The target is LprB, a putative lipoprotein from Mycobacterium bovis, and the starting design is a 123-residue nanobody with no reliably modelled position on it. All structures and binding effects here are computed, not measured.

Target sequence: CSDSGDNKPGATIPSTPANAEGRHGPFFPQCGGVSDQTVTELTRVTGLVNTAKNSVGCQWLAGGGILGPHFSFSWYRGSPIGRERKTEELSRASVEDINIDGHSGFIAIGNEPSLGDSLCEVGIQFSDDFIEWSVSFSQKPFPPPCDIAKELTRQSIANSK

Starting nanobody: EVQVVESGGGLVQPGGSLRLSCAASGFTFSSDIDYMAWYRQAPGNQHERVAIIINSGITHYPDSVKGRFTISRDNAKNTGYLQMNSLKSEDTAVYYCARGRIDKNGAPFLSYWGQGTQVTVSS

Residues are numbered sequentially along each chain, not by an antibody scheme. Each candidate is compared with the parent sequence, meaning the best design so far.

## Candidate 1: I52Y+F109N

Does I52Y+F109N improve on the parent sequence's binding?

Prediction: No, binding declines. The nanobody gains a larger, aromatic side chain in CDR2 and loses a ring in CDR3. Neither version has a dependable pose, so contacts cannot explain the decline.

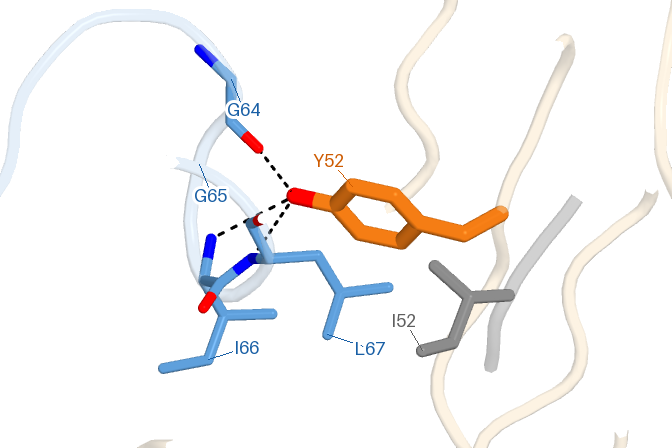
I52Y near target Ile66 and Leu67, with the old side chain gray, the new one orange and target residues blue. Each close-up shows one of several predicted models, with close polar atoms joined by dashes; a bond that most other predictions lack is treated as absent in the text.

## Candidate 2: N105L+F109S

Following N105L+F109S, how does the binder compare with its parent?

Prediction: It binds comparably. One CDR3 position becomes hydrophobic while another becomes small and polar. Placement remains uncertain, and the parent stays.

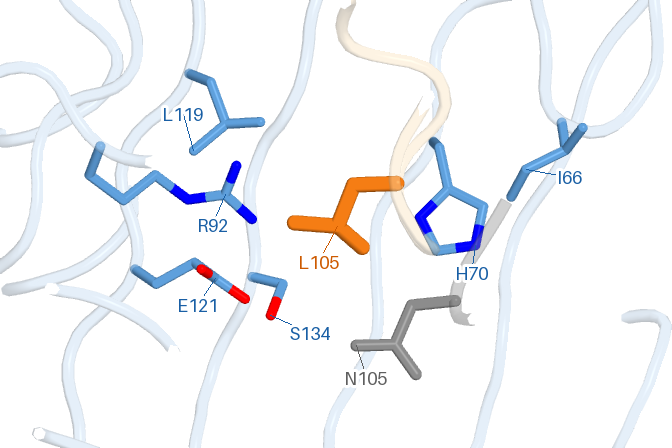
N105L near target His70, Glu121 and Ser134, with the old binder laid onto the new pose.

## Candidate 3: D103Q+N105G

Is D103Q+N105G a help, a hindrance or neither?

Prediction: A hindrance. CDR3 gives up a negative charge and gains a flexible glycine, but there is still no trustworthy interface to interpret.

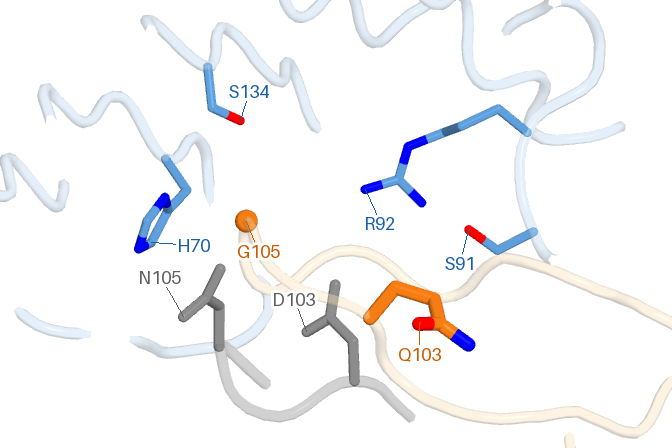
D103Q+N105G near target His70, Arg92 and Ser134, with the old binder laid onto the new pose.

## Candidate 4: I58F+K104R

Does I58F+K104R do anything to binding?

Prediction: Yes, it weakens it. CDR2 gains a bulky ring, while CDR3 swaps one positive side chain for another. Without a settled pose, the cause is unclear.

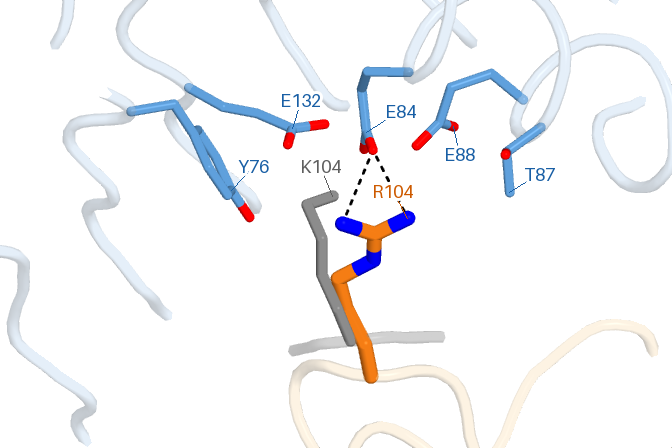
K104R near target Tyr76, Glu84, Glu88 and Glu132.

## Candidate 5: K104R+A107G

Does K104R+A107G bind better than the parent sequence?

Prediction: Yes, binding improves. A credible pose emerges, with binder Arg104 forming salt bridges to target Glu84 and Glu88. Nearby in CDR3, Gly107 only grazes target Ile66.

Arginine's broad, positive tip suits these acidic residues. Yet the same mutation fares worse alongside I58F, so context seems to matter, and glycine may help the loop bend into place. Both mutations carry forward.

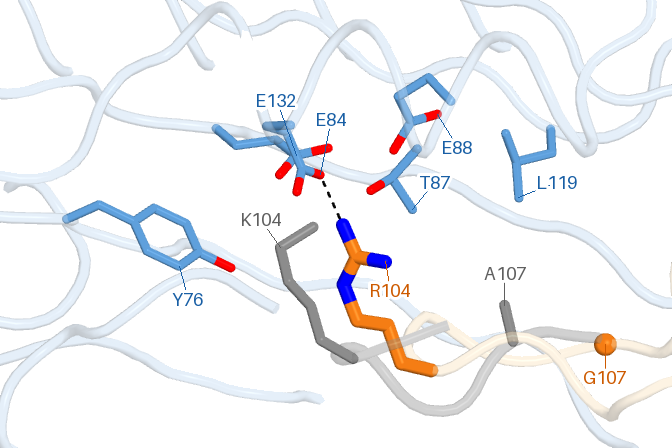
K104R+A107G with target Glu84, Glu88 and Leu119.

## Candidate 6: N105H+P108L

How does N105H+P108L compare with its parent?

Prediction: It binds far better. In CDR3, Asn105 hydrogen-bonds to target Glu121 and Ser134, and through its backbone to His70. His105 keeps only the Glu121 bond but lies against both Glu121 and Ser134. Binder Leu108, like the proline it replaces, brushes target Glu112, and now also Ser91.

Elsewhere, binder Arg104 loses target Glu88 but gains a hydrogen bond to Tyr76, and binder Asp103 no longer sits close to the like-charged target Glu121. A polar ring fitting against the strands may help, as may a loop freed from proline. Both mutations are kept, their contributions unresolved.

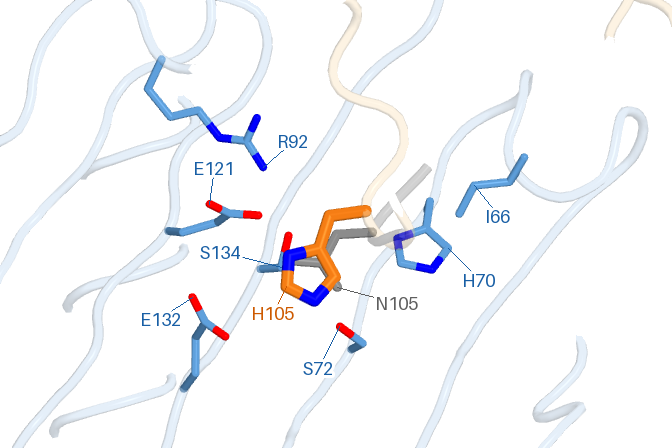
N105H near target His70, Glu121 and Ser134.

## Candidate 7: R104H+F109I

What is the verdict on R104H+F109I?

Prediction: A hindrance. The parent's Arg104 hydrogen-bonds to target Tyr76 and forms salt bridges with Glu84 and Glu132. Shorter, mostly neutral histidine only skims Tyr76 and Glu84, and binder His105 loses its bond to target Glu121. Binder Ile109 rests on target Ser91 as phenylalanine does, so the lost polar contacts are the likelier cause.

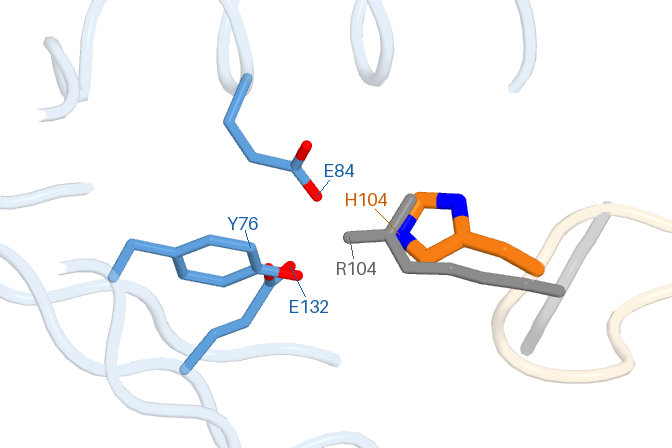
R104H near target Tyr76, Glu84 and Glu132.

## Candidate 8: R104W+H105Y

Does R104W+H105Y change binding at all?

Prediction: Yes, it weakens it greatly. Binder Trp104 replaces arginine's salt bridges with glancing contacts. Binder Tyr105 hydrogen-bonds to target Tyr76, Glu84 and Glu132 instead of Glu121. It takes over arginine's partners, but two bulky, neutral rings appear to suit this acidic patch poorly.

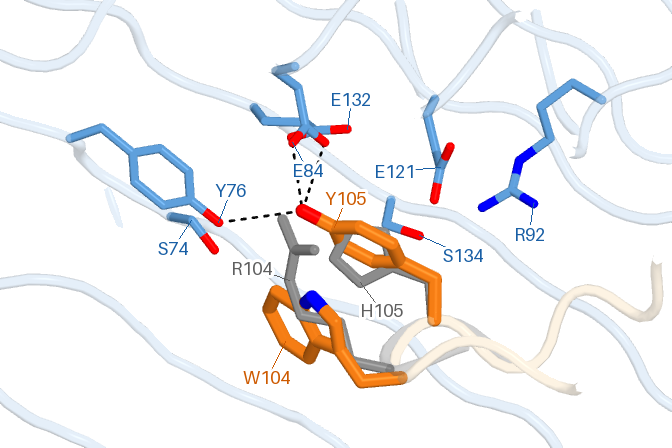
R104W+H105Y near target Tyr76, Glu84, Glu121 and Glu132.

## Candidate 9: R104K+H105G

Does R104K+H105G improve binding over the parent sequence?

Prediction: No, binding declines sharply. Binder Lys104 retains arginine's hydrogen bond and salt bridges. Gly105, however, loses histidine's hold on target Glu121 and Ser134, offering only a backbone bond to Ser136. The pose shifts, and the nanobody's framework Arg49 loses its salt bridge to target Glu112. The missing ring is the likelier culprit, though it is not tested alone.

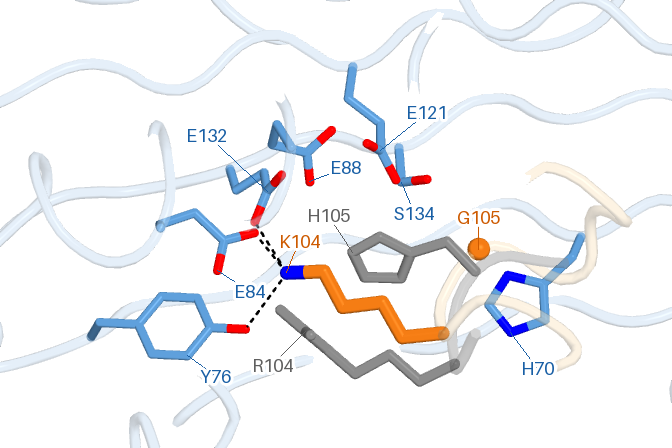
R104K+H105G near target Glu84, Glu121, Glu132 and Ser134.

## Candidate 10: H60N+R104K

After H60N+R104K, how does the binder compare?

Prediction: It binds about as well. In CDR2, Asn60 sits against target Leu67 just as histidine does. This time binder Lys104 makes no salt bridges, only light contact with target Ile66, His70 and Tyr76. The contacts do not explain why that loss costs so little. The parent stays.

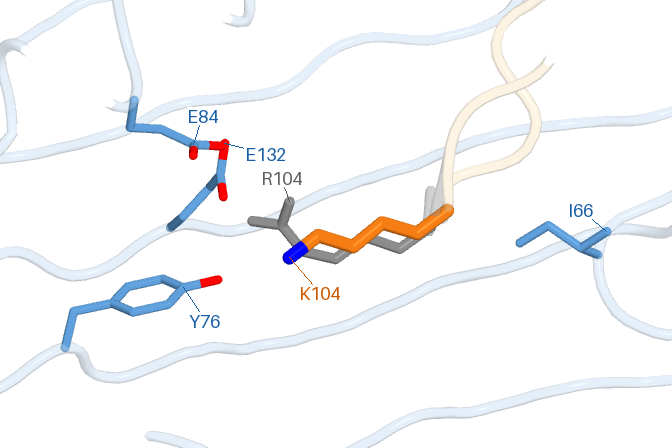
R104K near target Ile66, Tyr76, Glu84 and Glu132.

## Candidate 11: I52W+H105Q

Does I52W+H105Q help, hinder or do neither?

Prediction: It hinders severely. In the parent, Ile52 of CDR2 presses on target Leu67, and binder His105 engages target Glu121 and Ser134. The candidate can no longer be placed reliably. Tryptophan may be too large, or glutamine a poor substitute for the ring.

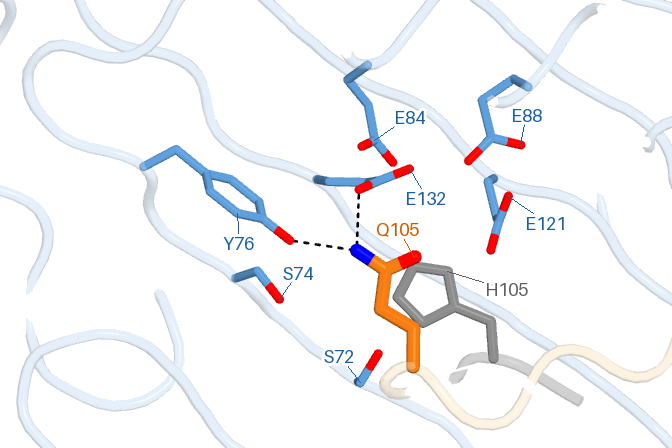
H105Q with target Tyr76, Glu84, Glu121 and Glu132.

## Candidate 12: T59Y+F109T

Does T59Y+F109T have any effect on binding?

Prediction: Yes, it strengthens it. Tyr59 in CDR2 grazes target Leu67 as threonine does, and Thr109 in CDR3 keeps phenylalanine's contact with target Ser91. Binder Arg104 gains a backbone hydrogen bond to target His70, while binder His60 leaves Leu67.

A small polar side chain may be a better neighbor for serine, but these modest changes do not single out either mutation. Both carry forward.

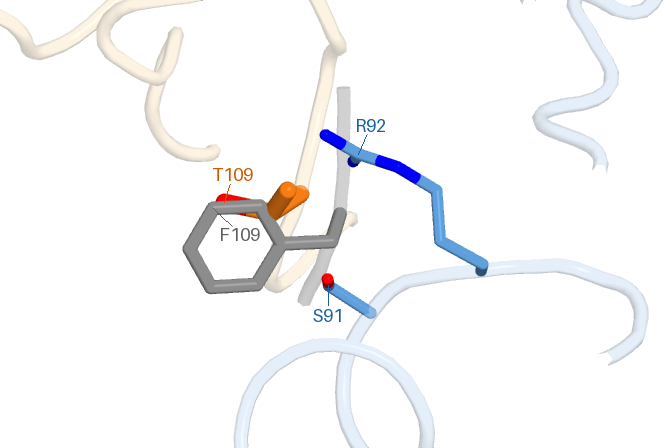
F109T beside target Ser91 and Arg92.

## Candidate 13: I52K+H105R

Is binding better with I52K+H105R than with the parent sequence?

Prediction: No, it declines. Binder Lys52 keeps isoleucine's contact with target Leu67 and adds a hydrogen bond to its backbone. Binder Arg105 forms salt bridges with target Glu84, Glu88, Glu121 and Glu132.

However, binder Arg104 loses its own bridges, and Arg105 approaches the positive target Arg92. The neighboring arginines probably compete for partners, with repulsion adding to the cost.

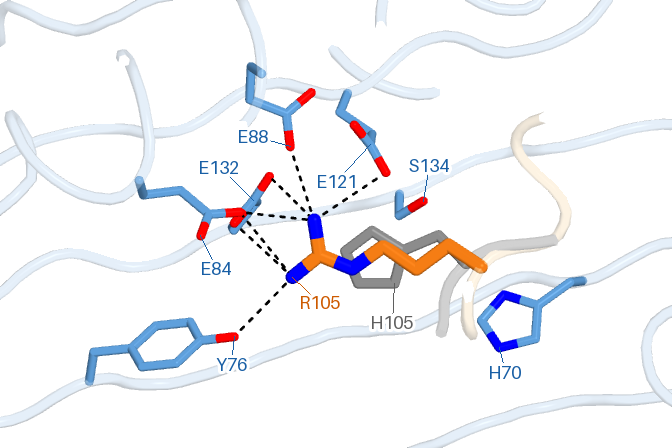
H105R among target Glu84, Glu88, Glu121 and Glu132.

## Candidate 14: I58V+I102W

How does I58V+I102W measure up to its parent?

Prediction: It binds far worse. The parent's Ile58 in CDR2 rests on target Leu67, and its Ile102 in CDR3 on target Ile66. Each replacement touches both, and Trp102 also hydrogen-bonds to the backbone of Ile66. But binder Arg104 loses its bonds to target Tyr76, Glu84 and Glu132, suggesting that the added bulk displaces CDR3. Neither mutation is kept.

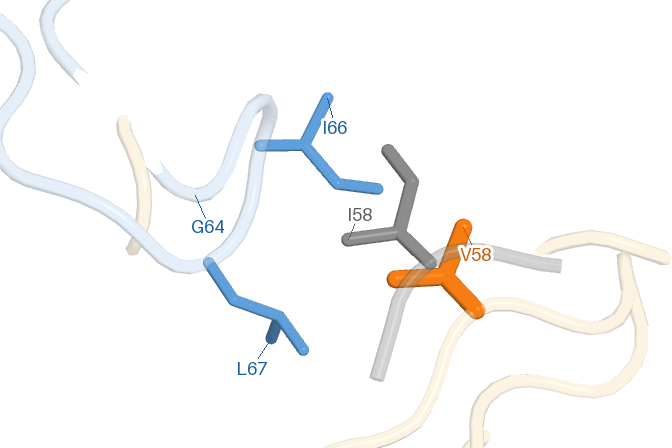
I58V near target Gly64, Ile66 and Leu67.

## What LprB wants from a binder

The best design is candidate 12, carrying T59Y+K104R+N105H+A107G+P108L+F109T. It has a confidently modelled interface and is predicted to bind far better than the start.

Final sequence: EVQVVESGGGLVQPGGSLRLSCAASGFTFSSDIDYMAWYRQAPGNQHERVAIIINSGIYHYPDSVKGRFTISRDNAKNTGYLQMNSLKSEDTAVYYCARGRIDRHGGLTLSYWGQGTQVTVSS

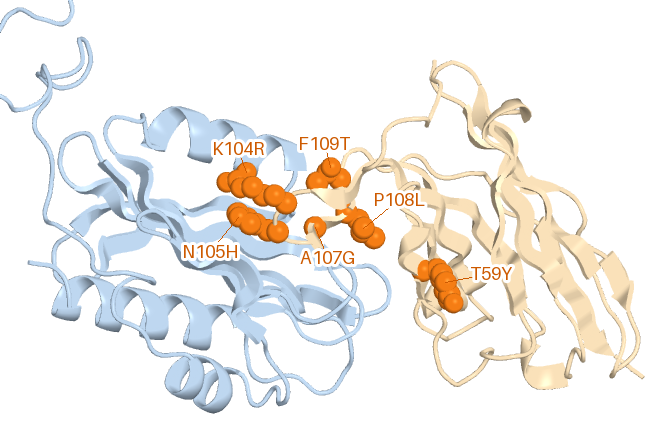
The final complex, with the target pale blue, the binder pale orange and side chains that differ from the start as orange spheres.

The predictions favor a long, positive side chain at binder position 104, facing target Tyr76, Glu84 and Glu132. Arginine fills that role, though lysine is comparable alongside H60N. At binder position 105 they favor histidine against target Glu121 and Ser134. Every candidate that replaces this histidine fares worse, always with a second mutation present.

Around that pair, binder Asp103 forms a salt bridge with target Arg92, and small, polar Thr109 meets target Ser91. Binder isoleucines 52, 54, 58 and 102 cover the target's hydrophobic Ile66 and Leu67. From the framework, Tyr39 and Arg49 bond to target Glu112, while the rings of Tyr39, His47 and Trp113 lie against target Pro113.

The predictions argue against large aromatics at binder positions 52, 58, 102 and 104, and against a competing arginine at 105. Extra contacts appear to be a poor trade when they disturb the way CDR3 meets the target's acidic patch.